Student: The target is an arrestin-like N-terminal domain-containing protein from Hyphomicrobiales: MQTVRFKAGDTLSFVGQVNVADGVQWAGRGKIRKSDGTQVADLDVSLTGDLQKWVVIEKAASETAFWPNPATPGASVELFFDYELYDPLGDTVLSSETVRVIVEYDPTRG

The starting nanobody, numbered sequentially, is: EVQLVESGGGLVQAGGSLRLSCVASGIILSKGLNAWYRQPPGNERDWVATIYRKVLQYADSVKGRFTVSRDNAKNTLYLQMNSLEPEDTATYYCWDSKANIWGQGTLVTVSS

Predicted structure:
């Protein structure tokens, strides 16, 4: 399981390499959740690239500022996200593995 | 008009270093995903490095030797290439996701 580290109130940015069919206008959707399955947010998912393709998953700082985050130095909160790439004109759906997000304490917000 | 212009290529001996530049006009590089590719003589264009916001990625063949960076004030993408090997000989291109355009390329030749 891939793990990323992040401070709430920063822009979330994740870039993953993907191998998907040329000639399909892939769309993306994603969700981020607590460990108990409670949804925290939808994620902005897009595909880009020429020759090499990337999925770009992000969320603006103004939205992540309200995400679950630790209250004390040295503490952390775990969130989990996954995403799907799908063909809006067809039936193909490609799901990602789950990514673990460790939300670290941010003293500058406190 | 939207344009990417690479520079900084040249002839260098193995073990040497070069820094490539890619100056953008008509677009803002920091709003997109930017990448370096290279095309070795007689071969297909291969991906080298990518920058998006603070996320950096590298092809395995260049990890630890090459560094991608961007100067937003100059709207310029850089590729620092250290410990160059003859296998790094190629024409290097920059690419921008927002405009989906390539530069004209800059030739790097690494002699043994």
């Amino acid at each position: 399981m891939q793990t990323v580290r992040f401070k709430a109130g920063d822009t979330l940015s994740f870039v993953g390499q993907v191998n998907v069919a040329d000639g399909v206008q892939w769309a993306g959707r994603g969700k981020i959740r607590k460990s108990d399955g409670t949804q925290v947010a939808d994620l902005d998912v897009s595909l880009t690239g020429d020759l090499q393709k990337w999925v770009v998953i992000e969320k603006a700082a103004s939205e992540t500022a309200f995400w679950p985050n630790p209250a004390t130095p040295g503490a952390s909160v775990e969130l989990f996200f996954d995403y799907e790439l799908y063909d809006p004109l067809g039936d193909t759906v490609l799901s990602s593995e789950t990514v673990r997000v460790i939300v670290e304490y941010d003293p500058t917000r406190g | 008009e939207v344009q990417l212009v690479e520079s900084g290529g040249g002839l260098v001996q193995a073990g040497g270093s070069l820094r490539l530049s890619c100056v953008a006009s008509g677009i803002i590089l920091s709003k997109g995903l930017n990448a370096w590719y290279r095309q070795p003589p007689g071969n297909e264009r291969d991906w080298v490095a990518t920058i998006y916001r603070k996320v950096l990625q590298y092809a395995d063949s260049v990890k630890g030797r090459f560094t991608v960076s961007r100067d937003n004030a100059k709207n310029t993408l850089y590729l620092q290439m250290n410990s160059l090997e003859p296998e790094d000989t190629a024409t290097y291109y920059c690419w921008d996701s927002k405009a989906n355009i390539w530069g004209q390329g800059t030739l790097v030749t690494v002699s043994s």

Tutor: Every structure and outcome here is a computed prediction, with nothing measured in the laboratory.

Student: What does changing the binder's serine 97 to aspartate do?

Tutor: The modelled interface improves. In CDR3, Ser97 only rests against the target's Thr48, whereas Asp97 also hydrogen-bonds to it, plausibly because a carboxylate is a good acceptor. The binder's Tyr37 gains a bond to the target's Gln52 backbone too. This becomes the running best.

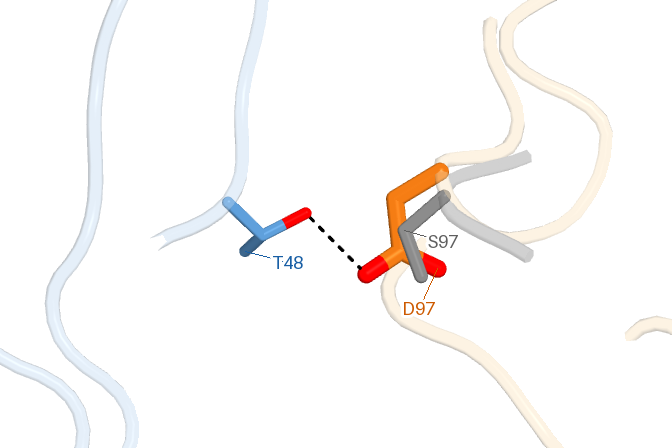
Serine 97 to aspartate beside Thr48, with the old side chain gray, the new orange and the target blue. These views use one predicted model apiece and draw its polar contacts as dashes; some don't hold up in repeat predictions, and the text doesn't count them.

Student: And glutamine 57 to leucine, tyrosine 58 to histidine and aspartate 97 to serine?

Tutor: That variant scores below the running best. In CDR2, Leu57 trades hydrogen bonds to the target's Gln17, Trp54 and Val15 backbone for nonpolar contact with Val15 and Trp54. Neither residue at 58 makes steady contact. Ser97 undoes the earlier gain, which may explain the drop.

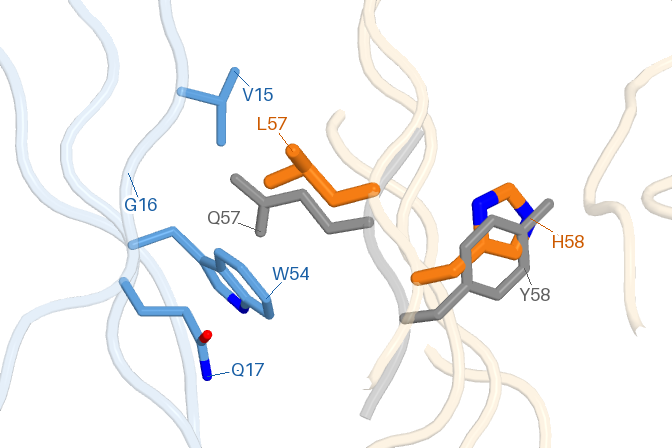
Glutamine 57 to leucine and tyrosine 58 to histidine, with target Val15, Gln17 and Trp54.

Student: What about leucine 33 to serine, valine 55 to alanine and tryptophan 95 to lysine?

Tutor: The interface deteriorates sharply, and the binder cannot be placed reliably. Leu33 in CDR1 normally meets the target's Trp54, Val55 its Val15, and Trp95 its Gly49 and Asp50. Losing so much nonpolar surface is a likely cause.

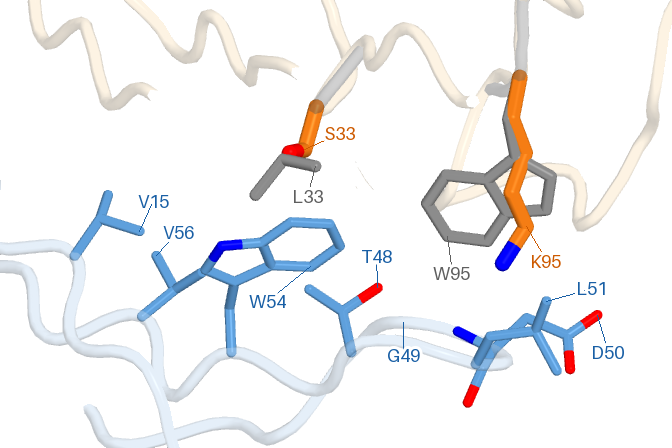
Tryptophan 95 to lysine and leucine 33 to serine, overlaid on the earlier pose near target Gly49, Asp50 and Trp54.

Student: Threonine 50 to isoleucine, tyrosine 52 to tryptophan and tryptophan 95 to tyrosine?

Tutor: This scores above the running best and replaces it. Ile50 keeps the target's Trp54 and adds Val15. Trp52 gives up tyrosine's hydrogen bond to Glu58, but its larger ring covers Ser13 and Ile57 as well as Val15, Val56 and Glu58. Tyr95 stays against the target's Gly49–Asp50 loop and adds a bond to the Asp50 backbone. These gains seem to outweigh hydrogen bonds lost by the binder's Arg53 and Gln57, though no single change can take the credit.

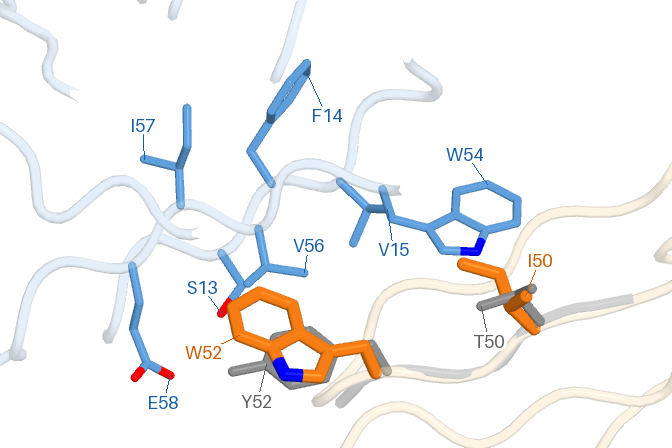
Tyrosine 52 to tryptophan and threonine 50 to isoleucine, with target Val15, Trp54, Val56 and Glu58.

Student: How do isoleucine 50 to leucine, tyrosine 95 to leucine and aspartate 97 to glutamate fare?

Tutor: They score below the running best. Leu50 keeps the same partners, but Leu95 loses steady contact with the target's loop. The longer Glu97 leaves Thr48 for Gly49 and a bond to Trp54. Either shift could be costly.

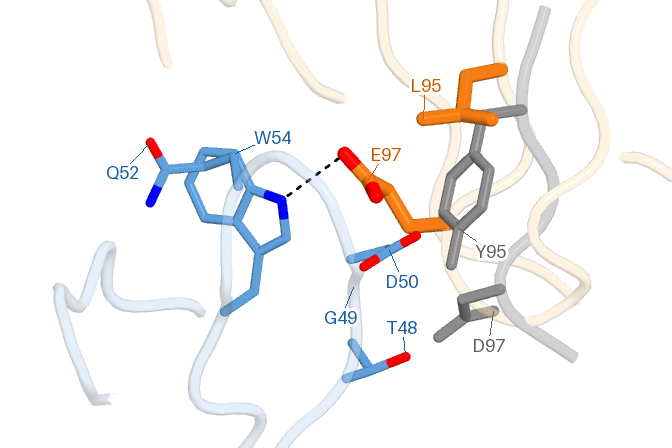
Aspartate 97 to glutamate and tyrosine 95 to leucine, with target Thr48, Gly49, Asp50 and Trp54.

Student: Isoleucine 50 to valine, valine 55 to serine and tyrosine 95 to tryptophan?

Tutor: The result is about level, so the running best stays. Val50 still meets the target's Val15 and Trp54, while Ser55 adds Phe14 and a bond to the Val15 backbone. Trp95 covers the loop without tyrosine's hydrogen bond, and the binder's Trp52 loses some reach. Gains and losses may cancel.

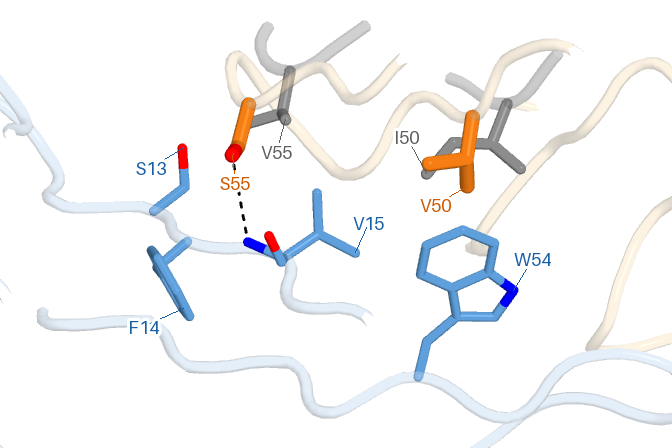
Valine 55 to serine and isoleucine 50 to valine, with target Phe14, Val15 and Trp54.

Student: What happens with tyrosine 95 to glycine alone?

Tutor: It scores far below the running best. With no side chain, Gly95 loses the target's Gly49 and Asp50, and the binder's Tyr37 and Trp52 shed contacts too. A large ring here appears to help seat the whole binder.

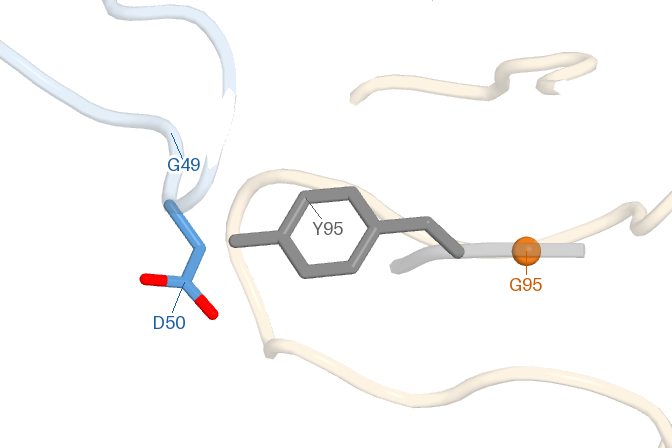
Tyrosine 95 to glycine, with target Gly49 and Asp50.

Student: Leucine 33 to threonine, arginine 53 to histidine and tyrosine 95 to histidine?

Tutor: The modelled interface deteriorates badly, leaving no trustworthy arrangement. Histidine is shorter and mostly neutral, a poor substitute in Arg53's salt bridge to the target's Glu58. The residues facing Trp54 and the target's loop also shrink, so the blame cannot be divided.

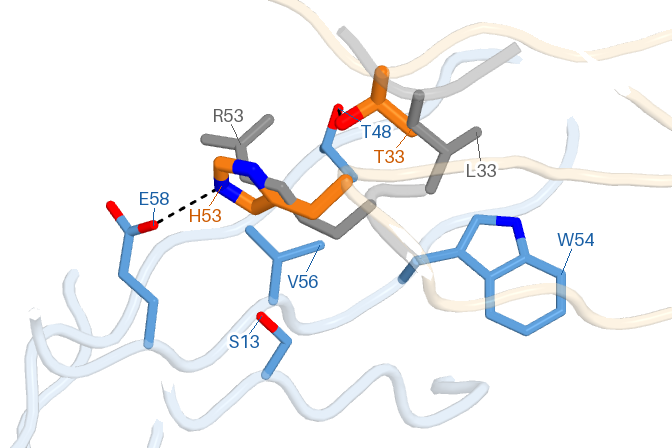
Leucine 33 to threonine and arginine 53 to histidine, with target Trp54 and Glu58.

Student: Tryptophan 52 to arginine, arginine 53 to methionine and aspartate 97 to asparagine?

Tutor: This falls far below the running best, with the binder's position uncertain. Arg52 brings charge where a ring covers the target's valines, Met53 cannot form the salt bridge, and Asn97 removes the charge beside Thr48. Moving the arginine along evidently fails to compensate.

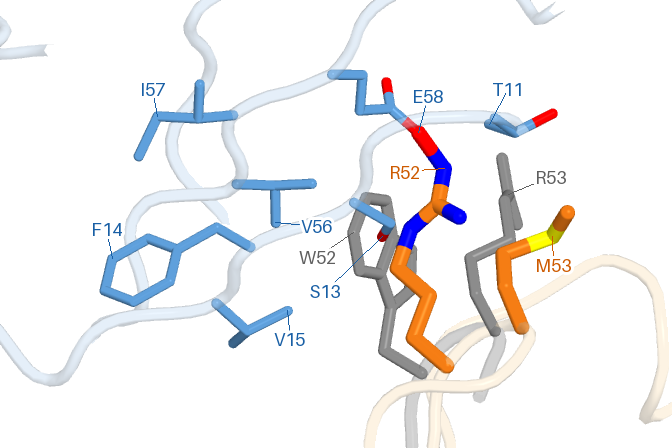
Tryptophan 52 to arginine and arginine 53 to methionine, with target Val15, Val56 and Glu58.

Student: Valine 55 to isoleucine, tyrosine 95 to glycine and aspartate 97 to phenylalanine?

Tutor: It scores much lower, and no dependable complex emerges. Gly95 is already damaging alone, and Phe97 cannot hydrogen-bond to the target's Thr48. Any effect of Ile55 beside Val15 is hidden.

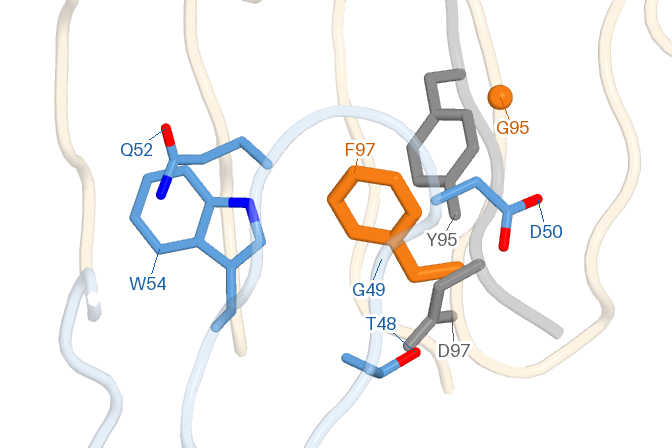
Aspartate 97 to phenylalanine and tyrosine 95 to glycine, with target Thr48, Gly49 and Asp50.

Student: And valine 55 to isoleucine by itself?

Tutor: The interface scores about the same, and the change is not kept. The extra carbon adds the target's Phe14 to Ser13 and Val15, while the binder's Trp52 loses the target's Ile57. There seems to be room here, but little reward.

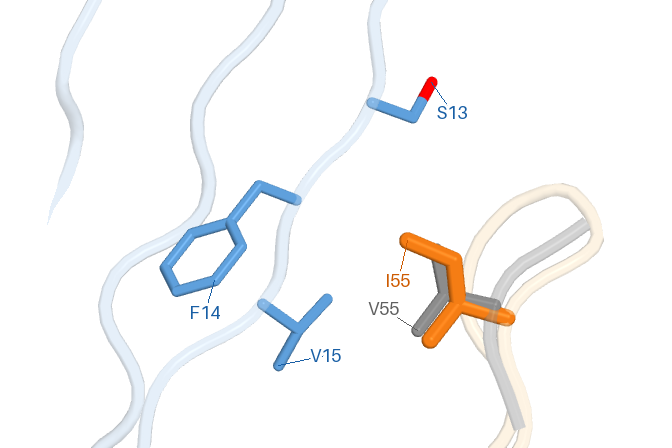
Valine 55 to isoleucine, with target Ser13, Phe14 and Val15.

Student: Isoleucine 50 to phenylalanine, tryptophan 52 to asparagine and arginine 53 to glycine?

Tutor: The interface deteriorates steeply, with no convincing placement. The broad ring over the target's strands and the salt bridge to Glu58 both go, and Phe50 may crowd the target's Trp54.

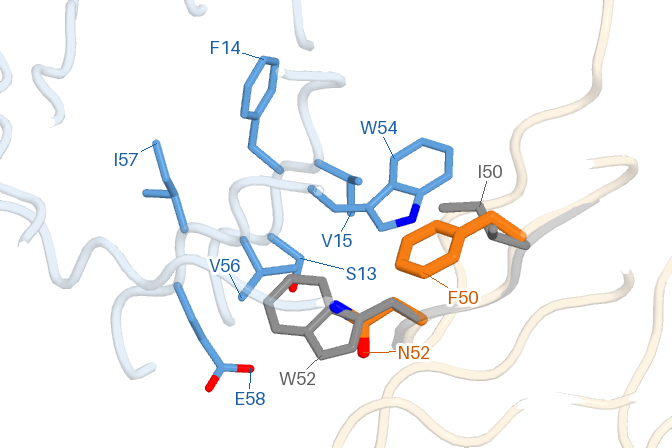
Tryptophan 52 to asparagine and isoleucine 50 to phenylalanine, overlaid on the earlier pose near target Val15, Trp54 and Val56.

Student: What of leucine 33 to phenylalanine, tryptophan 52 to serine and glutamine 57 to threonine?

Tutor: They score far below the running best, and the docking is unresolved. Ser52 is probably too small to cover the target's valines, Thr57 may not reach the Val15 backbone as glutamine does, and Phe33 adds bulk beside Trp54.

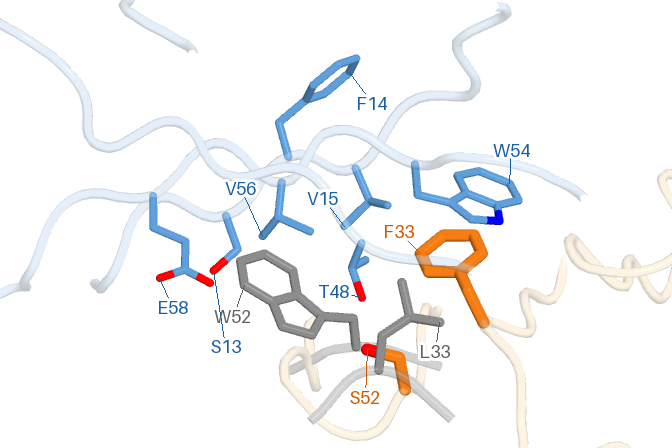
Tryptophan 52 to serine and leucine 33 to phenylalanine, with target Val15, Trp54 and Val56.

Student: Leucine 33 to phenylalanine, isoleucine 50 to proline and aspartate 97 to threonine?

Tutor: The interface deteriorates greatly, without a credible fit. Two residues lying against the target's Trp54 change shape, and proline may distort the binder's strand. Thr97 also replaces the carboxylate that bonds to Thr48.

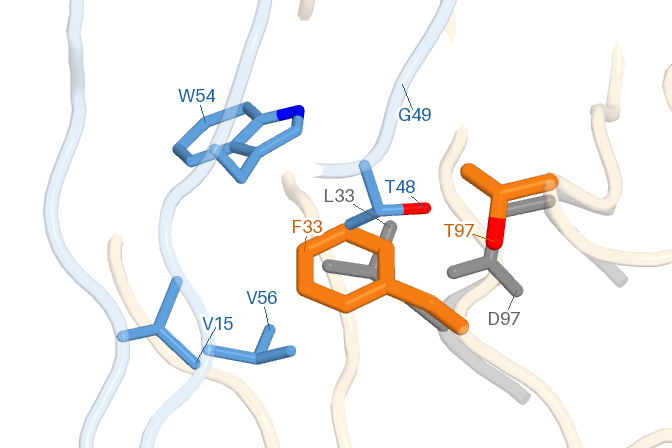
Aspartate 97 to threonine and leucine 33 to phenylalanine, overlaid on the earlier pose near target Thr48 and Trp54.

Student: Valine 55 to isoleucine, leucine 56 to glutamate and glutamine 57 to leucine?

Tutor: The modelled interface improves, giving a new running best. Ile55 again adds the target's Phe14, and Leu57 exchanges a bond to the Val15 backbone for nonpolar contact with Val15 and Trp54. Position 56 makes no steady contact before or after, so contacts cannot explain any effect there. Since Ile55 alone is neutral, Leu57, Glu56 or the combination probably matters. Leu57's earlier loss comes in a different background, without Asp97.

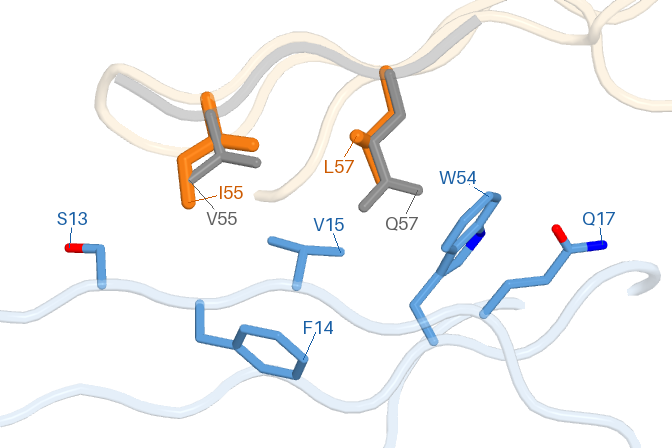
Valine 55 to isoleucine and glutamine 57 to leucine, with target Phe14, Val15 and Trp54.

Student: Isoleucine 50 to glutamine, tryptophan 52 to isoleucine and leucine 57 to tyrosine?

Tutor: That scores far below the running best, and the orientation becomes unreliable. Gln50 puts a polar group against the target's Trp54, Ile52 offers less surface to Val15 and Val56, and Tyr57 may be too bulky for leucine's place.

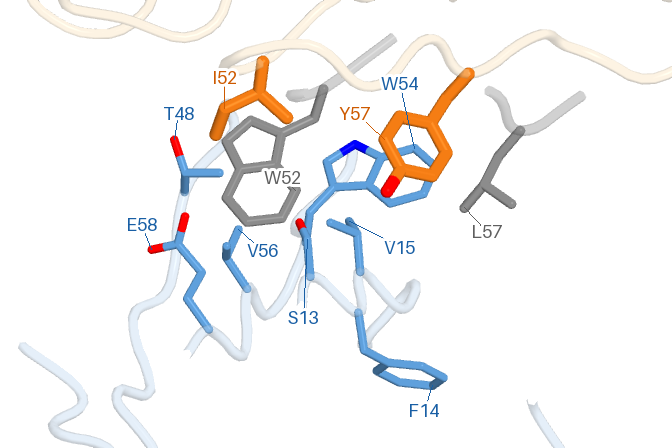
Tryptophan 52 to isoleucine and leucine 57 to tyrosine, with target Val15, Trp54 and Val56.

Student: Leucine 33 to proline, isoleucine 55 to serine and tyrosine 95 to phenylalanine?

Tutor: The interface deteriorates severely. Pro33 leaves the target's Trp54 and only grazes Thr48 and Val56, while Ser55 keeps just Phe14. Phe95, lacking the hydroxyl, loses the backbone bond and merely brushes Asp50. Ser55 is tolerated in an earlier variant, so the other two look more suspect.

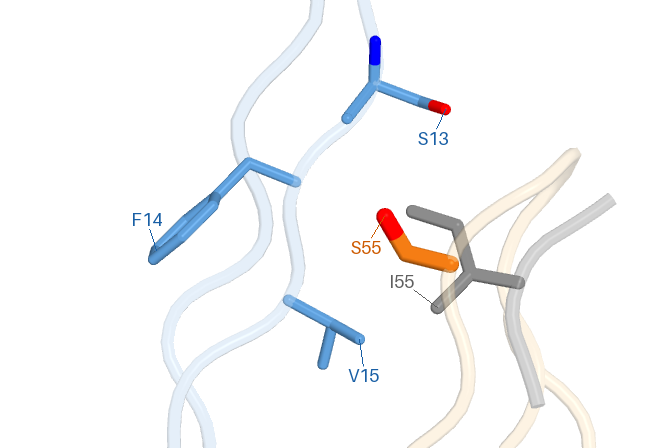
Isoleucine 55 to serine, with target Ser13, Phe14 and Val15.

Student: And leucine 33 to serine alone?

Tutor: It scores far below the running best, with no reliable binding arrangement. Leucine's nonpolar contact with the target's Trp54 looks modest, but small, polar serine apparently cannot replace it. This could also account for the earlier variant carrying Ser33.

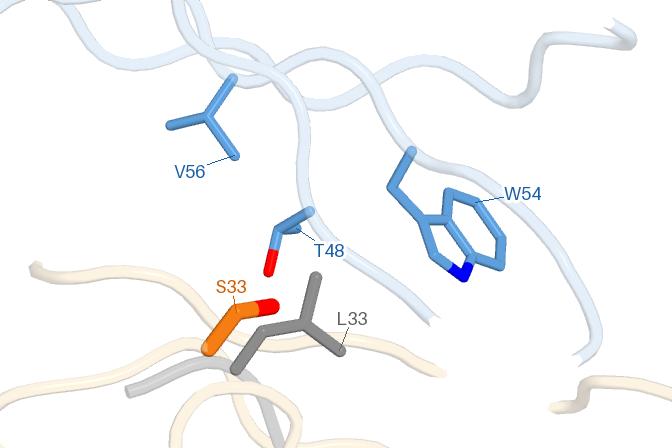
Leucine 33 to serine, with target Thr48, Trp54 and Val56.

Student: Which design comes out best overall?

Tutor: The one that acquires Asp97, then Ile50, Trp52 and Tyr95, then Ile55, Glu56 and Leu57. It scores far above the start, with a confidently predicted interface: EVQLVESGGGLVQAGGSLRLSCVASGIILSKGLNAWYRQPPGNERDWVAIIWRKIELYADSVKGRFTVSRDNAKNTLYLQMNSLEPEDTATYYCYDDKANIWGQGTLVTVSS

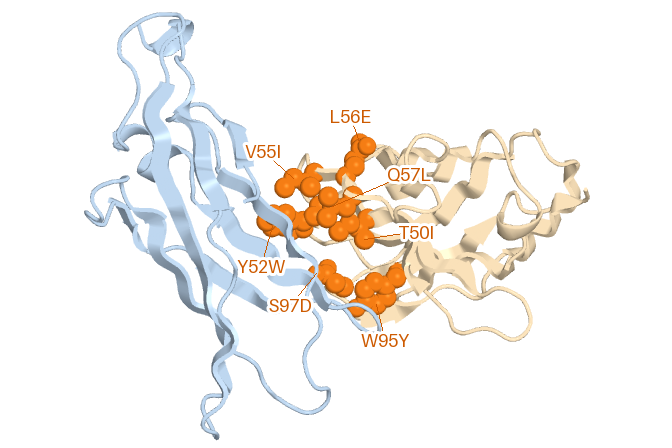
The final complex, target pale blue and binder pale orange, with changed side chains as orange spheres.

Student: So what does this target want from a binder?

Tutor: The predictions favor nonpolar cover for the target's Val15, Trp54 and Val56: aliphatic side chains at binder positions 33, 50 and 57, and a broad aromatic at 52. Position 55 is more forgiving. The target's Gly49–Asp50 loop suits a large ring at 95, tyrosine or tryptophan.

Around these, Asp97 bonds to the target's Thr48 and Arg53 pairs with its Glu58. The unchanged framework residues Tyr37, Arg45, Trp47 and Trp102 hold the target's Asp50–Gln52 stretch.

The clearest things to avoid are serine at 33 and glycine at 95, each very costly alone. Replacing Trp52 or Arg53 also looks risky, though that evidence comes only from combined changes.